# Mutating a nanobody against a DUF4145 domain-containing protein

Target, a DUF4145 domain-containing protein from the Bacillus cereus group: MLKFKEIQINNKGRKNKVKYSYEELLDNFTKDLLNAEPMYIVIKGHLYVEYYMRELLEAVVEKPQYMPNLNFANKVKWLATLDVIDEKTKNALEAINKLRNNYAHELMLKLTLDDIHKFIQKFSREDQEVIKGKVKERGAEEDRQLHYAFILIFARLSGILDFRVQKKSIE

Starting nanobody: QVQLVESGGALVQPGGSLRLSCAASGFTFENGIMRWYRQAPGKEREWVAGMFLYFGYTSYEDSVKGRFTISRDDARNTVYLQMNSLKPEDTAVYYCNVGKKEDYWGQGTQVTVSS

Structure prediction before any mutation:
């Protein structure tokens, strides 16, 4: 059983909130979802991405204790407003939220390969090539583009959080 | 049991180049965040650069951007720091670190930039 060490970002004074390392979340994501049905990937992946968006906002906001509870869409808007994420990342996050919300309002919860391709096309061309490269590297089926797209985004958000904290500690 | 071993530090003249290595073991390499830090005498350890190994995402401290480059060799579980256009202010002990629930550090490797 792994023991958790708090990521040194800015959690002084927070209540008894469990923090997860990037490596642990990536390991859990891959174990839970390697062979998962696509809709389950969307539901869980959306939660992982939102976790990092919350951590980012708490790290960059001067007085996070006064922040209201924000839904996913508003977290994306604020991260963009604060220049924490770039346009391609904002668009990917919006696509992630739309995908999850569309299927949360439908009685038919089947996600087709065509649905996955349409989703991936909302990503920047560079990001699409990274995702396809990972599928090829792992010898995975094409529907696993969905899996690697979520990993790409939460890894990017985790990287922004980590490097931003490191830069701030220099100044 | 994570182990990190830095190597490649040397004495070089201003404007010279060095490549540092950080050989890693004891964790799933591709799932790691590898970071380079440096510590000059009498100063606190400072972050220099980092790499998210899963997708190769990198970031650099502003004073080294354009001069330093992180790369990797997955077959050897090794991360490199290519340092070009070295300046006297780059003189420090350089450490690699993997960001996990426990911070793991190497022993460090001395880089000295002097005439």
């Amino acid at each position: 059983m792994l023991k958790f060490k708090e990521i040194q970002i800015n959690n002084k004074g927070r209540k008894n909130k469990v923090k997860y390392s990037y490596e642990e979340l990536l390991d859990n994501f891959t174990k839970d979802l390697l062979n998962a049905e696509p809709m389950y990937i969307v539901i869980k992946g959306h939660l992982y991405v939102e976790y990092y968006m919350r951590e980012l906002l708490e790290a960059v906001v001067e007085k996070p204790q006064y922040m209201p509870n924000l839904n996913f869409a508003n977290k994306v808007k604020w991260l963009a407003t604060l220049d924490v994420i770039d346009e391609k990342t904002k668009n990917a996050l919006e696509a992630i939220n739309k995908l999850r919300n569309n299927y949360a309002h439908e009685l038919m919860l089947k996600l087709t390969l065509d649905d996955i391709h349409k989703f991936i096309q909302k990503f920047s061309r560079e990001d699409q090539e990274v995702i396809k490269g990972k599928v090829k590297e792992r010898g995975a089926e094409e529907d696993r583009q969905l899996h690697y797209a979520f990993i790409l985004i939460f890894a990017r958000l985790s990287g922004i959080l980590d490097f931003r904290v490191q830069k701030k500690s220099i100044e | 049991q994570v182990q990190l071993v830095e190597s490649g530090g040397a004495l070089v003249q201003p404007g010279g180049s060095l490549r540092l290595s950080c050989a890693a073991s004891g964790f799933t390499f591709e799932n790691g965040i590898m970071r380079w830090y440096r510590q000059a005498p009498g100063k606190e350890r400072e972050w220099v650069a980092g790499m998210f190994l899963y997708f190769g995402y990198t970031s650099y401290e502003d004073s080294v951007k354009g001069r330093f480059t992180i790369s990797r060799d997955d077959a050897r579980n090794t991360v490199y720091l290519q340092m070009n256009s070295l300046k006297p202010e780059d003189t420090a002990v350089y450490y690699c670190n993997v960001g996990k629930k426990e911070d793991y550090w190497g022993q460090g490797t001395q880089v000295t930039v002097s005439s």

The site was mostly helical. On the target, Y22, L26, V130, I151, L152, A155 and F163 offered nonpolar surface, alongside acidic E23, D27 and D162 and basic K134, R138, R156 and K167. All structures and outcomes here were computed, and none was tested experimentally.

Numbering is sequential along each chain, rather than by an antibody scheme. Mutations are always in the nanobody, and the residues they contact are the target's. Each step was compared with the incumbent, the best design so far.

## Step 1: F52V/Y54N/S59H

In CDR2, F52 lay against target Y22, S158, G159 and D162. Y54 touched L26, K134 and I151, with a backbone hydrogen bond to K134, and S59 grazed F163. Predicted affinity rose sharply, and this design became the incumbent.

V52 rested on A155, while N54 kept the backbone bond and added a hydrogen bond to target T30. H59 packed against F163 and hydrogen-bonded to D162. Less bulk at 52 and longer reach at 59 may both have helped, but their effects were not separated.

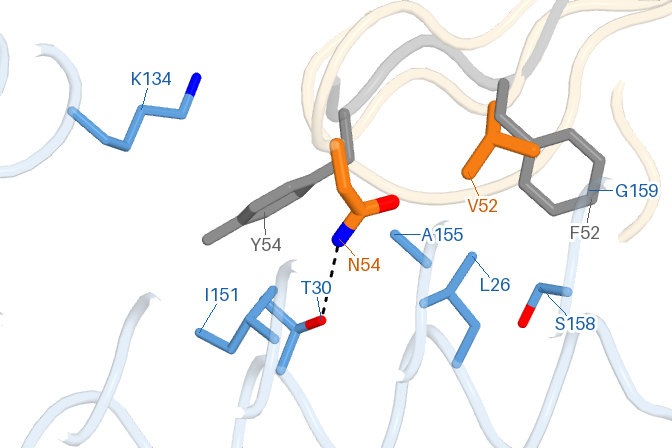
Y54N and F52V near L26, T30, K134 and A155, with old side chains gray, new ones orange and target residues blue. The close-ups each come from a single predicted structure, whose polar contacts are dashed; the description keeps to bonds found in a majority of the models.

## Step 2: V52A/H59S/K100Y

V52 touched target A155, H59 engaged D162 and F163, and K100 in CDR3 formed a salt bridge with D27. The variant was a much poorer predicted binder.

The pose shifted. A52 made only glancing contacts, S59 lost D162, and Y100 replaced the salt bridge with a hydrogen bond. The two smaller side chains probably left the interface underfilled.

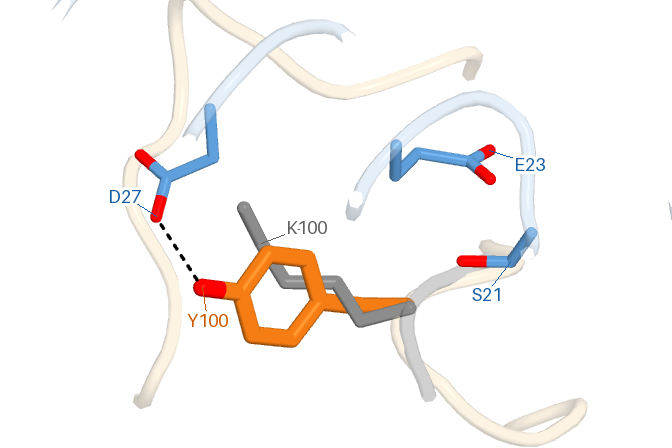
K100Y beside target S21, E23 and D27.

## Step 3: R35K/G99N/K101N

R35 in CDR1 formed salt bridges with target E23 and D162. In CDR3, G99 skimmed E23, while K101 touched E24 and made a backbone hydrogen bond to K5. Predicted binding was far weaker.

In a shifted pose, K35 kept only the D162 bridge, and N99 and N101 met the target's N-terminus. Lysine may be a poor substitute for arginine's broad, charged guanidinium group here.

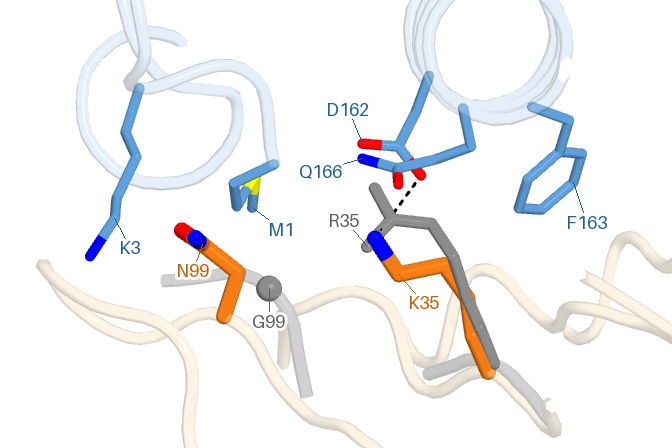
R35K and G99N near target M1, K3, D162 and Q166, with the old binder laid onto the new pose.

## Step 4: H59S/G99D/K100N

H59 hydrogen-bonded to target D162, G99 lay at the edge of E23, and K100 paired with D27. This combination underperformed badly in silico.

The binder moved, bringing D99 near the like-charged D162. S59 retained only F163, and neutral N100 merely touched E23. Losing a positive charge while adding a negative one plausibly suited this acidic surface poorly in that pose.

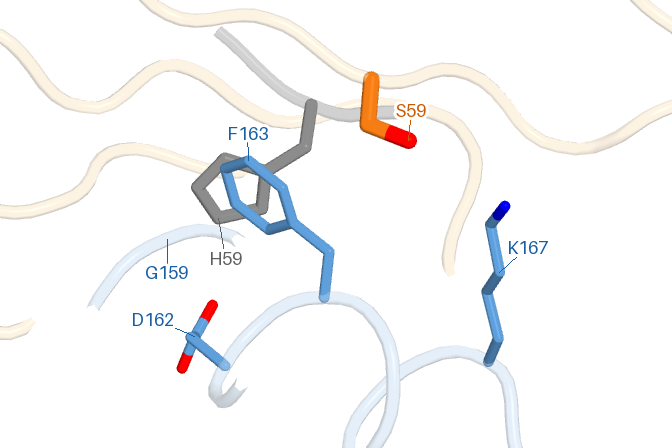
H59S near target D162, F163 and K167.

## Step 5: N31L/F55Y/G99L

N31 in CDR1 touched target T30, F55 in CDR2 nestled among V130, K134, I151 and L152, and G99 brushed E23. The result was inferior by the score.

L31 reached L26, Y55 kept the old contacts and added A155, and L99 grazed D162. However, the pose shifted, breaking the salt bridges from binder E30 to R138 and from binder R35 to E23. Those losses may have outweighed the new packing.

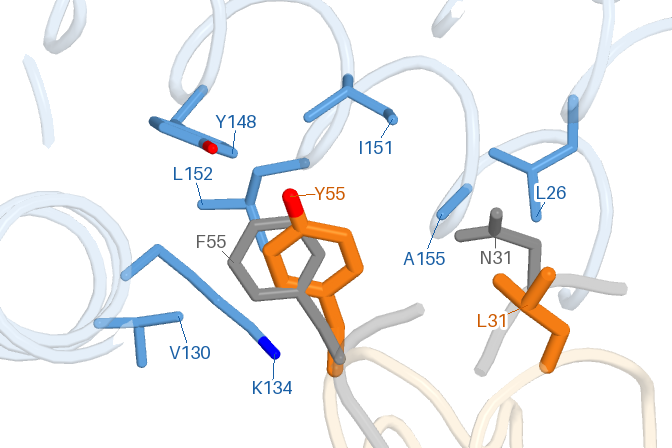
F55Y and N31L near target L26, V130, I151 and L152.

## Step 6: G32A/N54I/G99D

G32 in CDR1 and G99 had only marginal contacts, with target L26 and E23 respectively. N54 touched L26 and hydrogen-bonded to T30 and, through the backbone, K134. Predicted affinity rose, and these mutations joined those from step 1 in a new incumbent.

I54 gave up the T30 bond but packed between L26 and I151, a natural setting for a branched hydrocarbon. A32 and D99 remained peripheral, and binder N31 gained a hydrogen bond to D27. The isoleucine is a plausible contributor, though it was not tested alone.

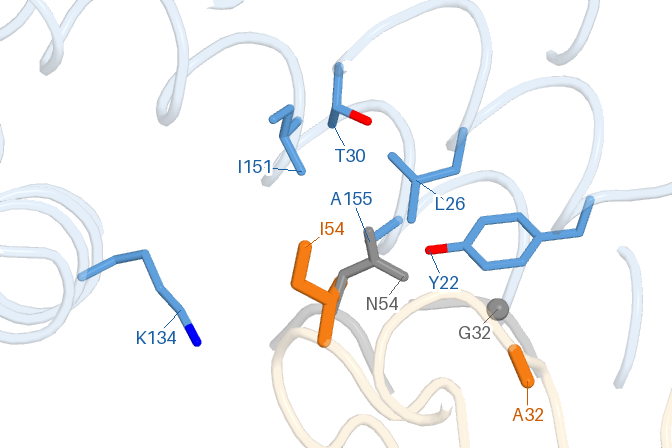
N54I and G32A near target Y22, L26, K134 and I151.

## Step 7: E30W/R35H/H59E

E30 in CDR1 formed a salt bridge with target R138, while R35 and H59 both engaged D162. Predicted binding weakened greatly.

The pose changed, and W30 lay against target L34. H35 made only a hydrogen bond with D162, and E59 turned to K167. That new salt bridge apparently did not compensate for those lost with R138 and D162.

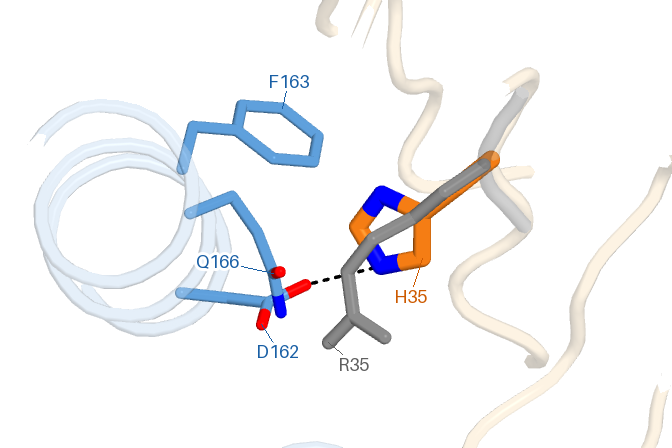
R35H beside target D162, F163 and Q166.

## Step 8: F55L/Y57E/D99E

F55 occupied the target's V130, I151 and L152 patch. Y57 in CDR2 touched A155 and hydrogen-bonded to R156, and D99 skimmed S21, Y22 and E23. The design was far inferior by the score.

L55 kept L152 but lost V130, K134 and I151. E57 formed a salt bridge with R156 while leaving A155, and E99 stayed marginal. Removing both aromatic rings likely cost more packing than the charge pair repaid.

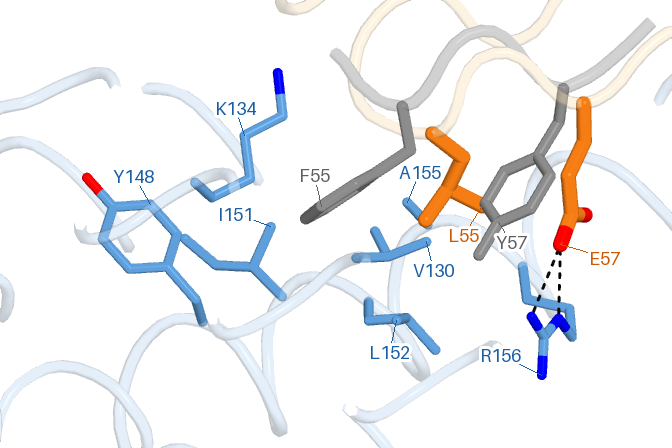
F55L and Y57E near target V130, I151, L152 and R156.

## Step 9: R35N/V52A/H59K

R35 and H59 shared target D162, and V52 sat against Y22 and A155. Predicted affinity fell steeply.

No reliable pose emerged, so the new contacts could not be read. Altering both partners of D162 may have removed an anchor.

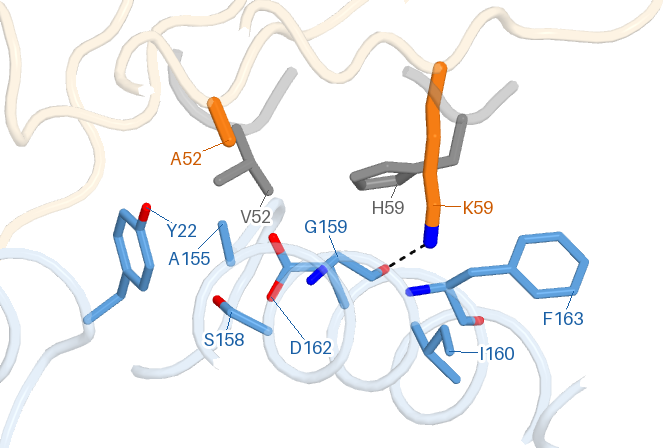
H59K and V52A with target Y22, A155, D162 and F163.

## Step 10: I54S/H59N/D99N

I54 packed between target L26 and I151, H59 bonded to D162, and D99 lay lightly near S21. The variant underperformed the incumbent by a wide margin in silico.

S54 hydrogen-bonded to Y22 but left both nonpolar partners. N59 touched only F163, and N99 remained peripheral. Lost packing at 54 and the missing D162 bond were both credible causes.

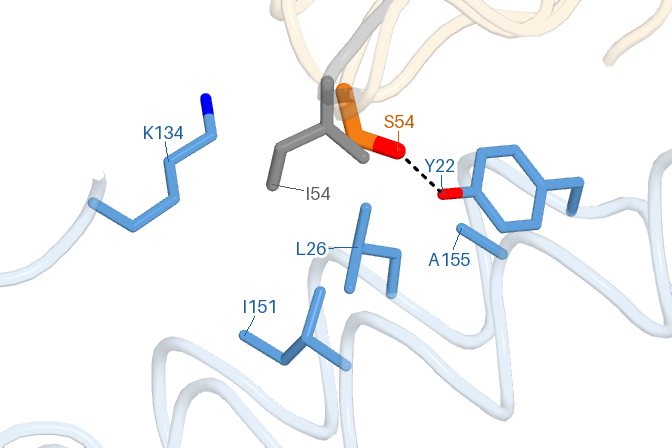
I54S near target Y22, L26, K134 and I151.

## Step 11: N31L/H59S/K100Y

N31 touched target L26 and hydrogen-bonded to D27, H59 bonded to D162, and K100 now paired with E23. This was a poorer predicted binder.

L31 still touched L26 and D27, S59 touched F163, and Y100 lay against E23. Each mutation had removed a polar interaction with a target carboxylate, which probably explained the decline.

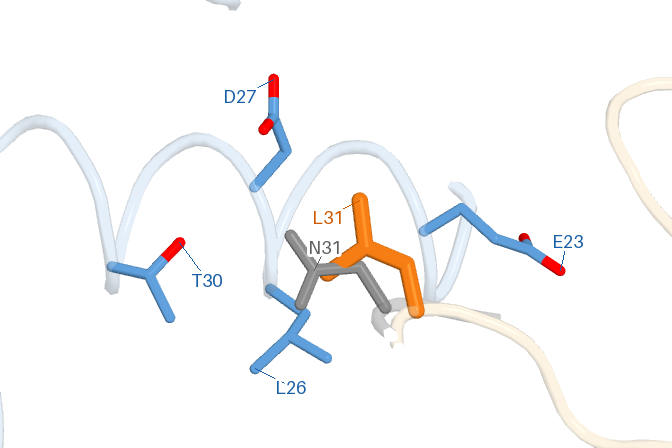
N31L near target L26, D27 and T30.

## Step 12: V52R/H59S/K100Y

V52 contacted target Y22 and A155, while H59 and K100 held D162 and E23 respectively. Predicted binding was weaker.

R52 kept A155 and hydrogen-bonded to S158, and S59 bonded to K167. Y100 only packed against E23. The new hydrogen bonds seemingly could not replace the interactions with the two acids.

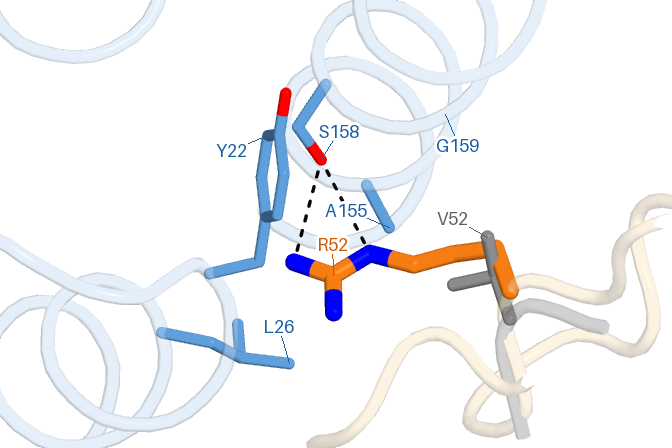
V52R near target Y22, A155 and S158.

## Step 13: V52I/F55L/D99V

V52 rested on target Y22 and A155, F55 reached V130, K134, I151 and L152, and D99 grazed S21 through E23. Predicted affinity dropped substantially.

I52 added G159 to the valine's contacts, and V99 touched target K3. As in step 8, L55 lost V130, K134 and I151, suggesting that leucine could not span this patch as phenylalanine did.

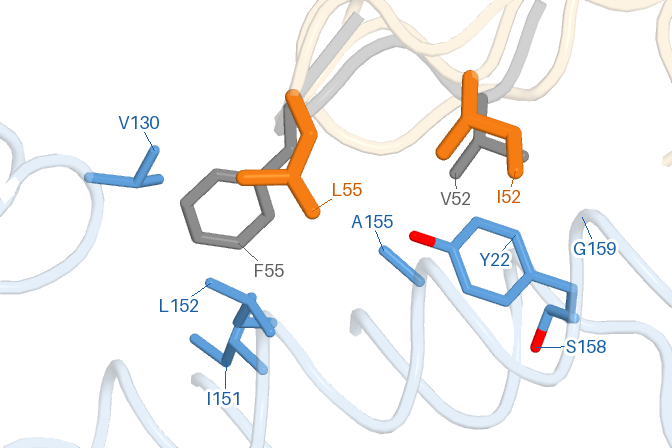
F55L and V52I near target Y22, V130, L152 and A155.

## Step 14: V52M/H59S/K100R

V52 lay on target Y22 and A155, H59 bonded to D162, and K100 bridged to E23. The outcome was markedly inferior by the score.

M52 extended to S158 and G159, and R100 paired with both E23 and D27. S59 again lost D162, and the binder's framework residues W47 and E61 lost I170. These losses may have offset the gains, although the contacts did not explain so large a fall.

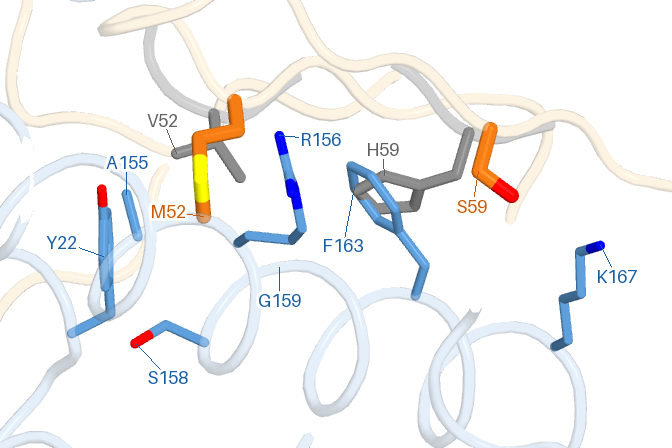
V52M and H59S near target Y22, A155, G159 and F163.

## Step 15: I54Q/F55Q/K100Y

I54 and F55 covered the target's nonpolar surface from L26 to L152, and K100 paired with E23. The variant was a far poorer predicted binder.

Q54 preserved the isoleucine's contacts, but Q55 kept only L152 and Y100 lost the salt bridge. The pose shifted, breaking the hydrogen bond from binder Y37 to Q166. A polar amide at 55 probably matched its hydrophobic surroundings poorly.

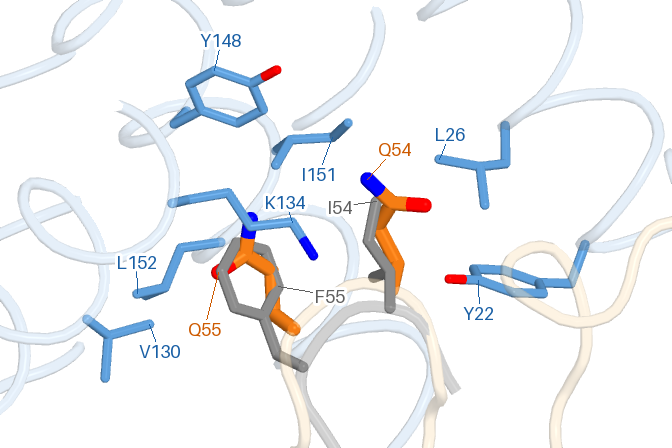
F55Q and I54Q near target L26, V130, I151 and L152.

## Step 16: A32G/V52F/I54F

A32 skimmed target Y22, V52 touched Y22 and A155, and I54 sat between L26 and I151. Predicted binding became much weaker.

G32 grazed L26, F52 lay over S158 and G159, and F54 left L26 while reaching R138 and Y148. Binder Y57 lost A155 and its R156 bond. The added rings may have crowded CDR2, consistent with the gain when aromatics left these positions in step 1.

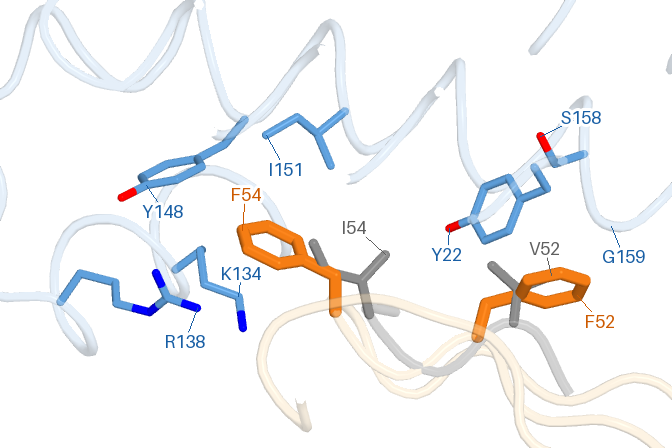
I54F and V52F near target R138, Y148, S158 and G159.

## Step 17: E30D/R35N/K100Q

E30, R35 and K100 formed salt bridges with target R138, D162 and E23 respectively. This design underperformed heavily in silico.

D30 kept its bridge, but N35 merely brushed F163 and Q100 only packed against E23. The pose shifted, and binder H59 also lost its D162 bond. Neutralizing the two basic residues was the likelier cause.

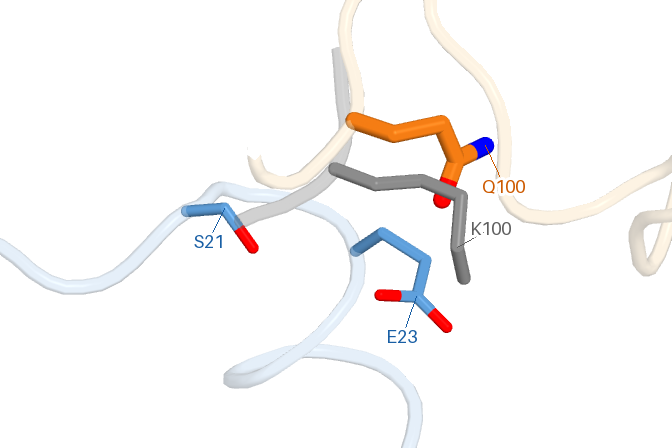
K100Q beside target S21 and E23.

## Step 18: N31W/H59F/D99I

N31 hydrogen-bonded to target D27 and H59 to D162, while D99 barely reached S21. Predicted affinity fell.

In a shifted pose, W31 touched target T30, and F59 covered G159, I160 and F163. I99 packed against F4 and made a backbone bond to S21. The extra hydrophobic contact apparently did not make up for the lost bonds to the acids.

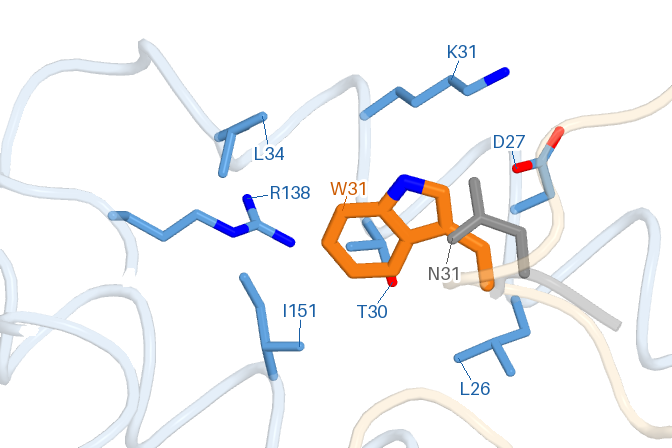
N31W near target L26, D27, T30 and L34.

## What the target favored

The best design came from step 6 and carried G32A/F52V/Y54I/S59H/G99D relative to the start. It was a far better predicted binder than the starting nanobody, with a confidently modelled interface.

Final sequence: QVQLVESGGALVQPGGSLRLSCAASGFTFENAIMRWYRQAPGKEREWVAGMVLIFGYTHYEDSVKGRFTISRDDARNTVYLQMNSLKPEDTAVYYCNVDKKEDYWGQGTQVTVSS

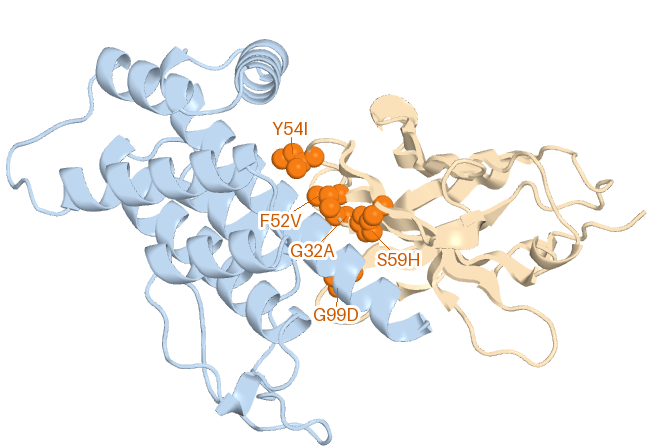
The final complex, with the target pale blue, the binder pale orange and side chains differing from the start as orange spheres.

Mutations always came in groups, so preferences at single positions remain inferences. In the binder's CDR2, the predictions favored compact valine at 52 against target Y22 and A155, and isoleucine at 54 between L26 and I151. They also favored phenylalanine at 55 over V130, I151 and L152, and tyrosine at 57 against A155 and R156.

Around this core, they favored polar partners for the target's charges: binder R35 and H59 for D162, K100 for E23, N31 for D27, and E30 for R138. The framework extended the interface, with binder Y37 bonding to Q166, W47 packing from F163 to I170, and D62 pairing with K167. Binder positions 32 and 99 made little direct contact.

The predictions argued against paired aromatics at 52 and 54, smaller or polar residues at 55, and trading bonds to the target's acids for hydrophobic bulk. Every variant that replaced R35 or H59 was a poorer predicted binder.